# Nanobody recognition of an I36 family protein

The target was a protein of peptidase inhibitor family I36 from Pilimelia terevasa, possibly a single domain of it.

Target sequence: MNRVTKMTVGASALLALLAPAVPANAADSALGWDCPEGKSCYYDGHEGTGRFWVAPSCGSFDLGRMNPPQNDKLNSVRNRGSGKVHLYNWIGSWDHVANFYPDSAGNLPQSVSNIVDRVVIDC

The binder was a 116-residue nanobody, with the starting sequence: EVQLVESGGGLVQAGGSLRLSCAASGSIFSLYPVGWYRQAPGKQRVVVASISKYGVTNYSNSVKGRFTISRDNAKNTVYLQMNSLKPEDTAVYYCWLEPRIYKEYWGQGTQVTVSS

Predicted starting complex, target first:
């Protein structure tokens, strides 16, 4: 964001240049864990990097039915919403991987990296 | 039935550390999520940290980077290592085990008091 200080001047030669402010969302993305208030967020990388999805509501979401499919990408979660997040993997039945509680975040270890197929968010 | 017993609470000065333990009875400990809630005076009980059967951890924003949850399934025990304690961390800490959406098991709680 560039800002020029207005000055009452009679000549065009006077300019006050301000350094551009780095947008907060760009800095948050570089540091990870960018997530809108009240939402839960799902990341392809660890430490909240590579956000690929922000859940639109509570309910059940099959990541493989998204366009493009987003199953087998999940490596971290941040939950800024009010509902508990349940993560499941399909192995012939729904296998519970983890919960992410309101106001919490964390990484998936290698044993369960890139396997989550369904997200259920409590209403 | 499952019983959960917390220990390791106490009084500590700001900047100090404590380690909470929660011993669980029964054989189902390793199969289910387990974690810690805390309740400050006059506040609602809130999640601090949890760990899944696969070792997936999550932390509340207020404790991330300072607290570490771990579990030892051979001892049916979950731990909370609390470093860089602040007065705002003063609360009763409860461990809990969540075998299914129908039922949660709770300990009696352990008091943690952080003086400035």
């Amino acid at each position: 964001m560039n800002r020029v200080t207005k000055m009452t001047v009679g000549a065009s030669a006077l300019l006050a240049l301000l350094a551009p402010a780095v947008p907060a969302n760009a800095a948050d993305s570089a540091l990870g864990w960018d997530c809108p208030e009240g939402k839960s967020c799902y990341y392809d990388g660890h430490e909240g990097t590579g956000r690929f999805w922000v859940a639109p509501s509570c309910g059940s979401f099959d990541l493989g039915r998204m366009n493009p499919p987003q199953n087998d990408k999940l490596n971290s979660v941040r939950n800024r919403g009010s509902g508990k997040v349940h993560l499941y993997n399909w192995i012939g039945s729904w296998d519970h991987v983890a919960n992410f509680y309101p106001d919490s975040a964390g990484n998936l270890p290698q044993s369960v990296s890139n396997i989550v197929d369904r997200v259920v968010i409590d209403c | 039935e499952v019983q959960l017993v917390e220990s390791g609470g106490g009084l500590v000065q700001a900047g100090g550390s404590l380690r909470l333990s929660c011993a669980a009875s029964g054989s189902i400990f390793s199969l289910y999520p387990v974690g810690w809630y805390r309740q400050a005076p006059g506040k609602q009980r809130v999640v601090v940290a949890s760990i899944s059967k696969y070792g997936v951890t999550n932390y509340s924003n207020s404790v991330k980077g300072r607290f570490t949850i771990s579990r030892d399934n051979a001892k049916n025990t979950v731990y909370l290592q609390m470093n860089s304690l602040k007065p705002e961390d003063t609360a009763v800490y409860y461990c809990w085990l969540e075998p299914r959406i129908y039922k949660e098991y709770w300990g009696q709680g352990t008091q943690v008091t952080v003086s400035s």

The site centred on the target's strands and loops from D95 to V112, where nonpolar side chains such as V97, A98 and F100 lay among polar and charged ones. The nanobody met it with CDR2, CDR3 and several framework residues. Numbering runs sequentially along each chain, not by an antibody scheme.

All structures and binding effects were computed, not measured. Each trial was compared with the baseline, the best design up to that point, and all mutations were in the binder.

## Trial 1

With N58→A in CDR2 and E98→Q in CDR3, predicted binding was stronger. N58 had hydrogen-bonded to the target's N99 backbone and S104, whereas alanine kept only a contact with target F100. Glutamine gave up a salt bridge to target K84 but retained the hydrogen bond to target Y101. Burying polar groups costs hydration, so the lost bonds may not have repaid that cost. The pair became the baseline, though neither mutation could be credited alone.

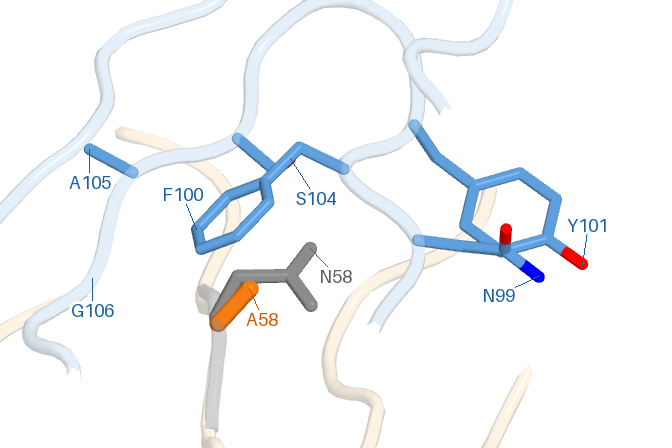
N58→A near target N99, F100 and S104, with the old side chain in gray, the new one in orange and target residues in blue. In every panel, a dashed line is a polar contact in that particular model; the description keeps to bonds found in a majority of the models.

## Trial 2

Q98→S and E104→I, both in CDR3, were predicted to impair binding severely. Q98 had hydrogen-bonded to target Y101, and E104 had grazed the same tyrosine. Neither replacement held a steady contact, probably because serine was too short and isoleucine offered no polar group. Both were discarded.

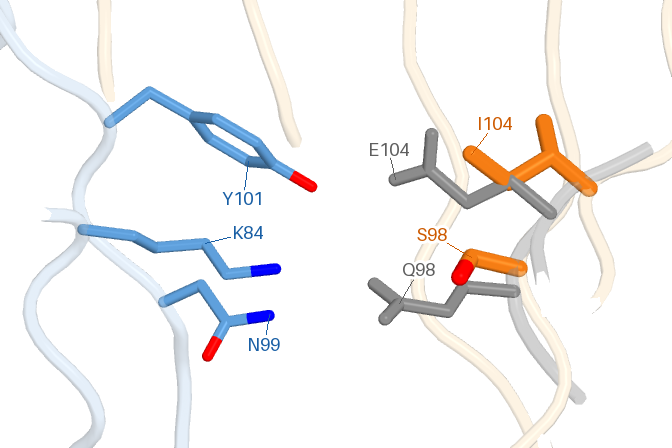
Q98→S and E104→I with target K84, N99 and Y101.

## Trial 3

The CDR2 combination Y54→K, A58→W and Y59→T was predicted to bind far worse and was dropped. In the baseline, Y54 hydrogen-bonded to target D95 and lay against V97 and V112, while Y59 paired backbone to backbone with target A105. The variant could not be placed reliably. Losing the ring at 54 or crowding target F100 with tryptophan were plausible causes.

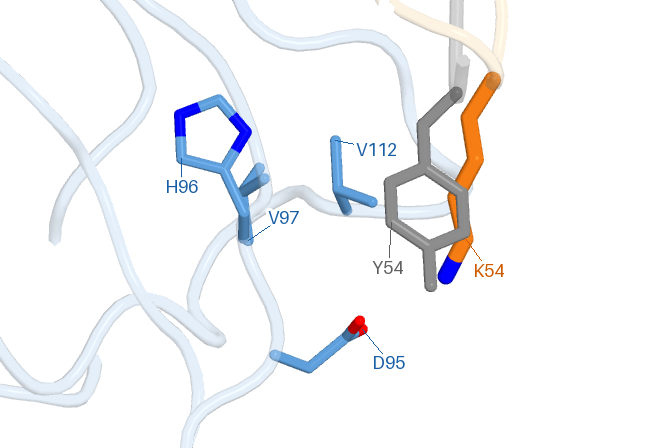
Y54→K, laid onto the baseline pose, with target D95, V97 and V112.

## Trial 4

Predicted binding was much weaker after T57→A, A58→V and Y59→S in CDR2. T57 had only skimmed the target, but its two neighbours made the contacts with target F100 and A105. Branched valine may have fitted poorly where alanine sat, although the pose was too uncertain to show this. The baseline stood.

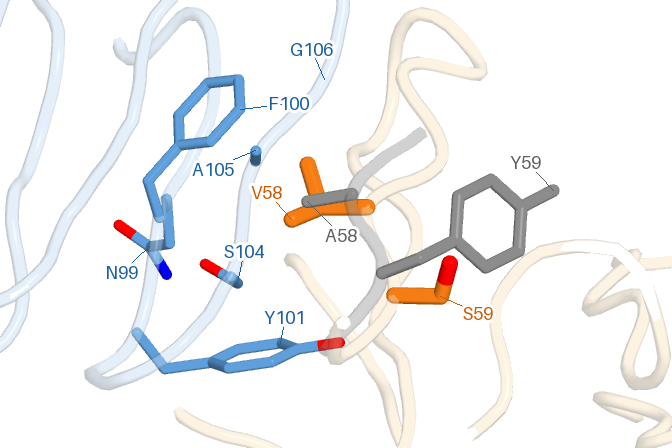
A58→V and Y59→S near target F100, S104 and A105.

## Trial 5

Y54→H with T57→D was expected to reduce affinity. Histidine preserved the hydrogen bond to target D95 and the contacts with V97 and V112, but no longer rested against D95. Aspartate, like the threonine before it, stayed at the margin near target N107. The smaller ring or the added charge may have been responsible, and neither was kept.

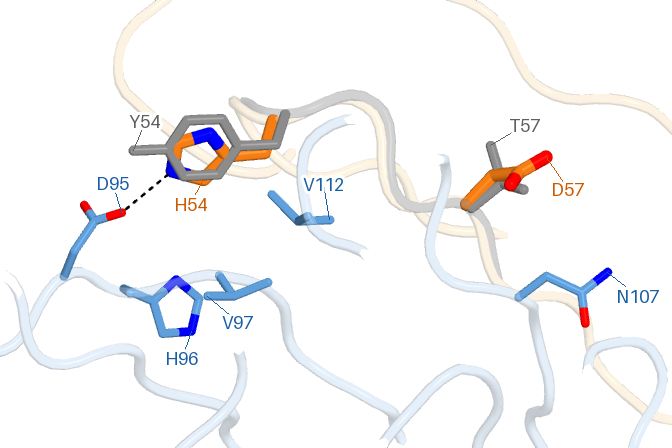
Y54→H and T57→D with target D95, V97, N107 and V112.

## Trial 6

The modelled interface deteriorated sharply with A58→S in CDR2 and P99→V in CDR3. Serine still touched target F100, and binder position 99 had no stable contact before or after, so the contacts did not explain the loss. An unpartnered hydroxyl beside an aromatic ring was one possibility, and altered loop shape another. The variant was set aside.

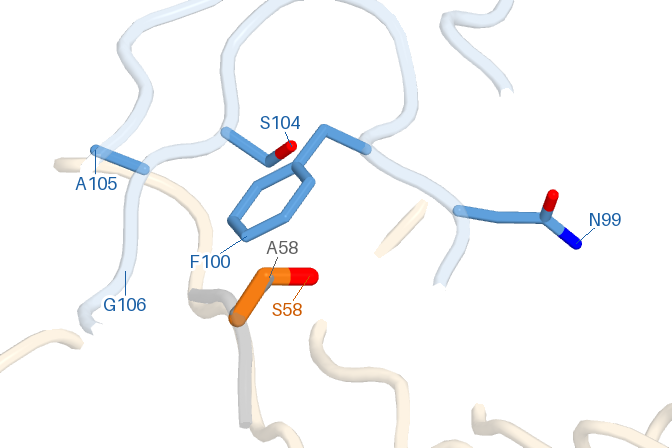
A58→S beside target N99, F100 and S104.

## Trial 7

S52→N, T57→I and Y59→W left predicted binding essentially unchanged. Tryptophan kept the backbone bond to target A105 and added contacts with target W33, A105 and G106, while isoleucine remained peripheral. Asparagine preserved the hydrogen bond to the target's V97 backbone but lost serine's contact with A98. Binder K53 also lost its salt bridge to target D95, and Y54 no longer lay against that residue. Gains and losses apparently cancelled, and the baseline was retained.

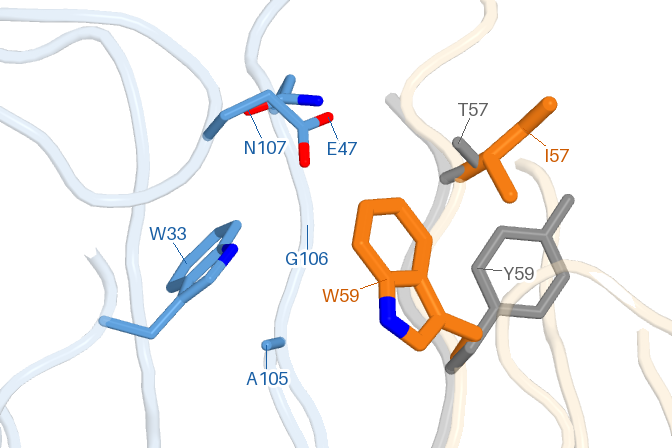
Y59→W and T57→I with target W33, A105, G106 and N107.

## Trial 8

Y54→W and V56→I were expected to reduce affinity greatly. Both enlarged residues that already met nonpolar surface: Y54 at target V97 and V112, and V56 at target A98, F100 and P109. Extra bulk may have overfilled this patch, but no dependable pose emerged to confirm it. Neither went forward.

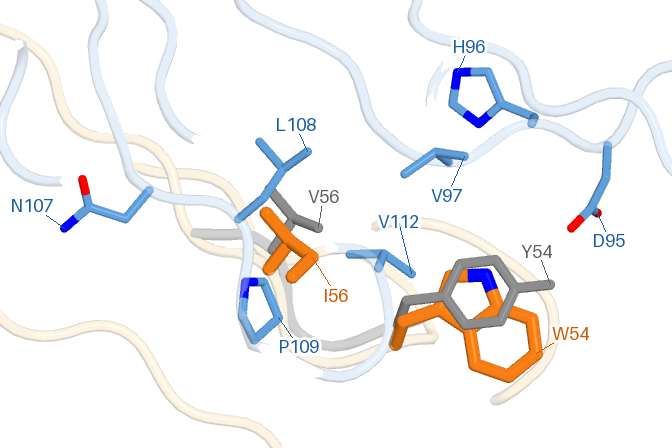
V56→I and Y54→W, laid onto the baseline pose, with target D95, V97, P109 and V112.

## Trial 9

With S52→D and Y59→D, the nanobody was predicted to bind much worse, and its placement became uncertain. Both original residues had bonded to the target backbone, S52 at V97 and Y59 at A105. Carboxylates are costly to strip of water and may have been unwelcome on a surface already carrying target D95 and E47. The pair was discarded.

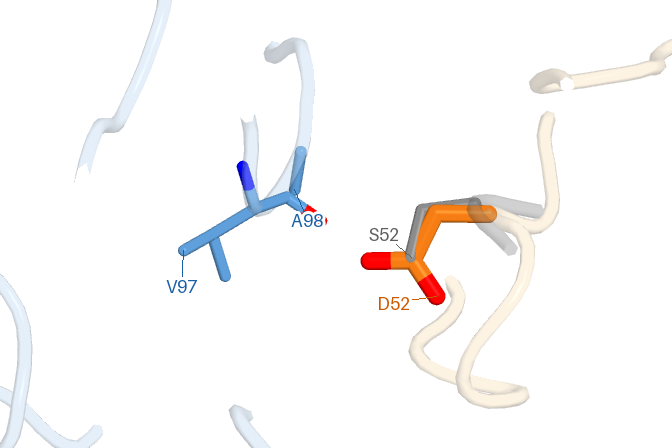
S52→D, laid onto the baseline pose, beside target V97 and A98.

## Trial 10

I28→N in CDR1 and K53→R in CDR2 were predicted to improve binding. Position 28 had no lasting target contact in either form, and arginine merely brushed target D95 and H96, giving up lysine's salt bridge to D95. The new bonds appeared in CDR3, where Q98 hydrogen-bonded to target N99 and E104 formed a salt bridge with target K84. The benefit therefore seemed indirect. Both mutations entered the baseline.

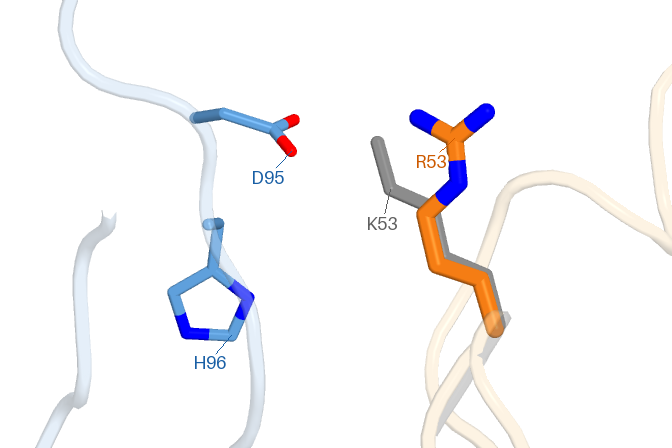
K53→R beside target D95 and H96.

## Trial 11

Y54→V together with Y59→V made predicted binding far weaker. Valine at 54 could not supply tyrosine's hydrogen bond to target D95 and offered less surface to V97 and V112. At 59 it could in principle keep the backbone bond to target A105, but the modelled pose was unreliable. The baseline kept both tyrosines.

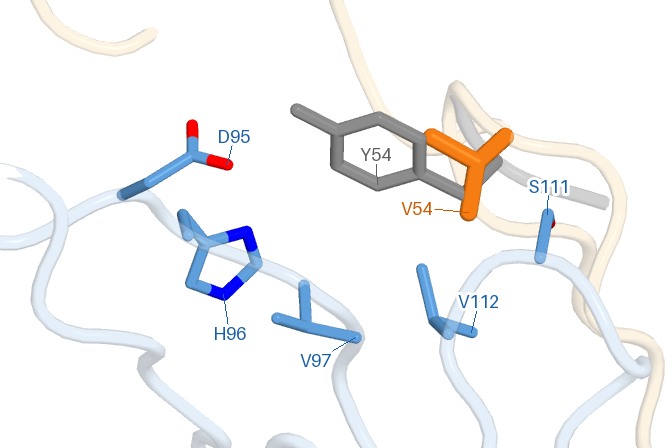
Y54→V, laid onto the baseline pose, with target D95, V97 and V112.

## Trial 12

T57→G and E104→Y were predicted to impair binding. Tyrosine hydrogen-bonded to target K84 and Y101, so a neutral bond replaced glutamate's salt bridge to the lysine. Glycine made the same glancing contacts as threonine but may have loosened CDR2. New contacts from binder S50 to target Y101 and binder K64 to target A105 evidently did not compensate, and the variant was dropped.

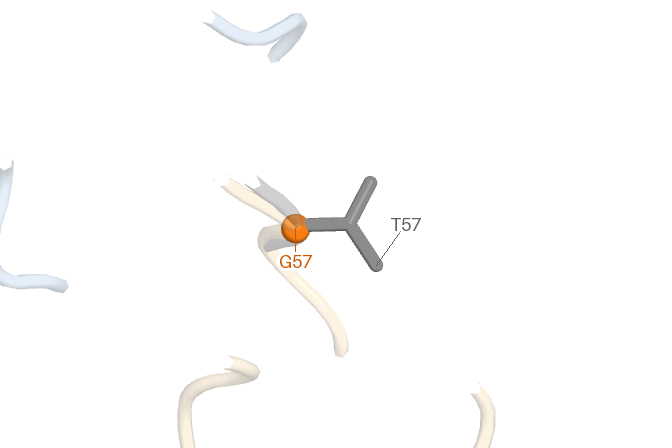
T57→G, with no target residue near enough to be drawn.

## Trial 13

Y32→R in CDR1, with P99→V and K103→L in CDR3, was expected to enhance affinity. None of these positions touched the target steadily, before or after. The only gain was that binder S50 settled against target Y101, so an effect on loop conformation was possible but unproven. All three joined the baseline. Tolerance of P99→V here suggested that A58→S had caused the loss in trial 6, although the backgrounds differed.

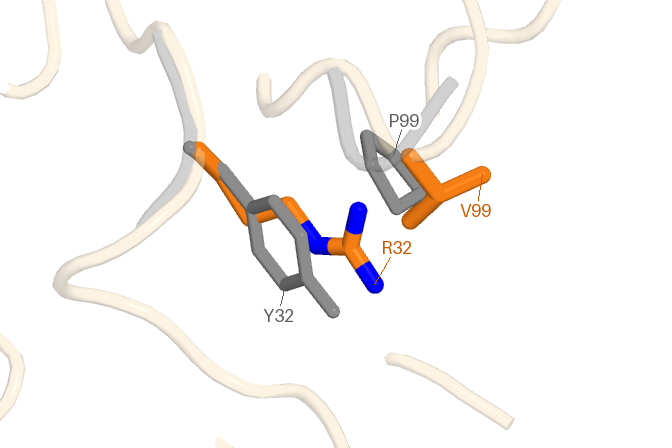
Y32→R and P99→V, with no target residue close enough to appear.

## Trial 14

After P33→H in CDR1 and S50→G and V56→I in CDR2, the modelled interface deteriorated badly. Where proline had made only faint contact, histidine hydrogen-bonded to target H96 and touched V97. Isoleucine added target V97 and V112 to valine's partners, and binder I101 reached target H96. However, glycine lost the contact with target Y101, and the whole pose shifted. The added contacts may have come at the expense of overall fit, and none of the mutations was kept.

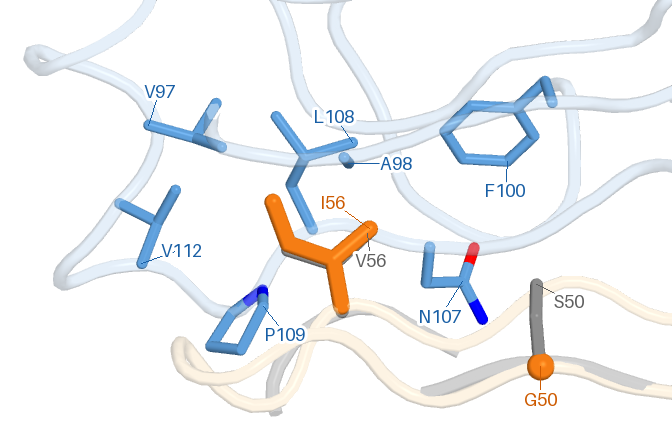
V56→I and S50→G, with the old binder laid onto the new pose, near target V97, A98, F100 and P109.

## Trial 15

The variant with Y59→F in CDR2 and Y102→L in CDR3 was predicted to bind worse. Phenylalanine maintained the backbone bond to target A105, which needed no side-chain hydroxyl. Y102 had rested against target D122 and hydrogen-bonded to it, and leucine did neither. That loss was the likelier cause, though it was not tested alone. The baseline stood.

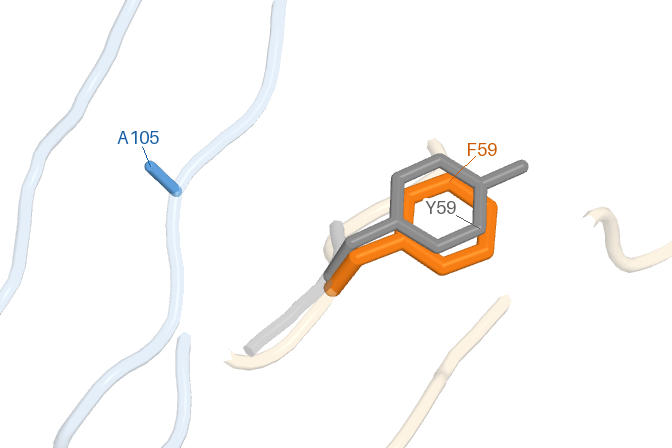
Y59→F beside target A105.

## Trial 16

Y54→V, Y59→M and I101→V were predicted to impair binding heavily. Valine at 54 still touched target V97 and V112 but lost D95 entirely. Methionine kept the backbone bond to target A105. The shorter side chain at 101 lost its contact with target H86, although its backbone still bonded to target K84. Binder R53 gained a salt bridge to target D95 and a hydrogen bond to the H96 backbone, apparently too little to offset the losses. The variant was discarded.

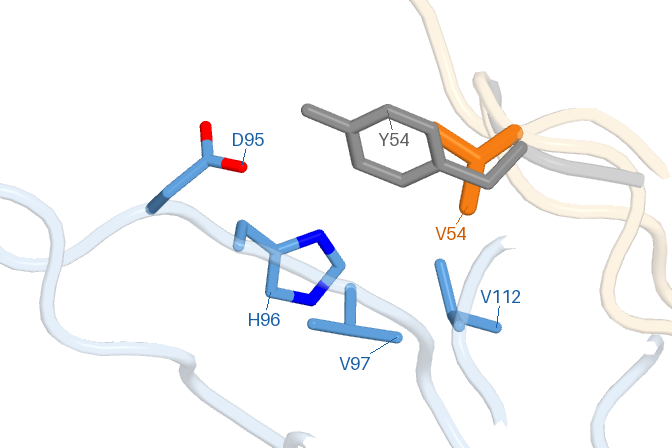
Y54→V with target D95, H96, V97 and V112.

## Trial 17

Predicted binding was much weaker with S50→N, Y54→D and T57→Y in CDR2, and no trustworthy pose was found. Aspartate would have put a like charge beside target D95 and removed the ring that covered V97 and V112. Asparagine might have crowded target Y101, where serine had fitted, and tyrosine added bulk at a previously marginal contact. The baseline was unchanged.

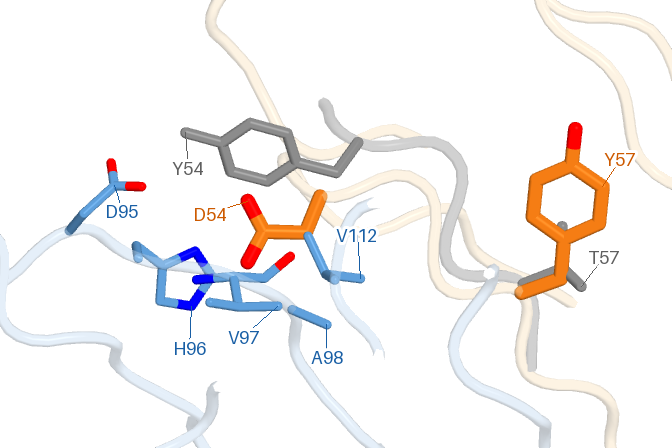
Y54→D and T57→Y, laid onto the baseline pose, with target D95, V97, A98 and V112.

## The resulting design

The best design came from trial 13 and carried I28→N, Y32→R, K53→R, N58→A, E98→Q, P99→V and K103→L. It was predicted to bind far better than the starting nanobody, with a confidently modelled interface.

Its sequence was: EVQLVESGGGLVQAGGSLRLSCAASGSNFSLRPVGWYRQAPGKQRVVVASISRYGVTAYSNSVKGRFTISRDNAKNTVYLQMNSLKPEDTAVYYCWLQVRIYLEYWGQGTQVTVSS

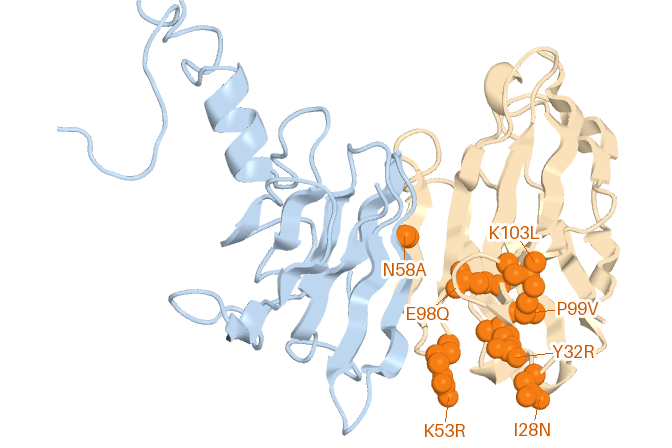
The whole final complex, with the target in pale blue, the binder in pale orange and side chains that differ from the start as orange spheres.

## What the predictions favored

Because mutations were made in groups, preferences at single positions remained inferences. In CDR2, the predictions favored tyrosine at 54, which combined a hydrogen bond to target D95 with a ring against V97 and V112. Every variant that replaced it was predicted to bind worse. They also favored compact residues nearby: S50 at target Y101, S52 at the target's V97 backbone, V56 against target A98, F100, L108 and P109, and A58 at target F100. Position 59 bonded to target A105 through its backbone, and tyrosine or possibly tryptophan suited it.

CDR3 was best served by polar groups with sufficient reach: Q98 for target N99, Y102 for target D122, and E104 for target K84 and Y101. Binder I101 and W96 supplied nonpolar surface to target H86 and Y101, respectively. The framework added V47 at target Y101, N61 at the target's D103 backbone, and K64 at target W33 and E47, although these were never varied.

The predictions disfavored variants that put aspartate into CDR2, enlarged positions 56 or 58, or removed the polar partners of target K84, Y101 and D122 that the final design held. Extra contacts were no guarantee of stronger predicted binding, and the favored designs left the arrangement around Y54 and V56 intact.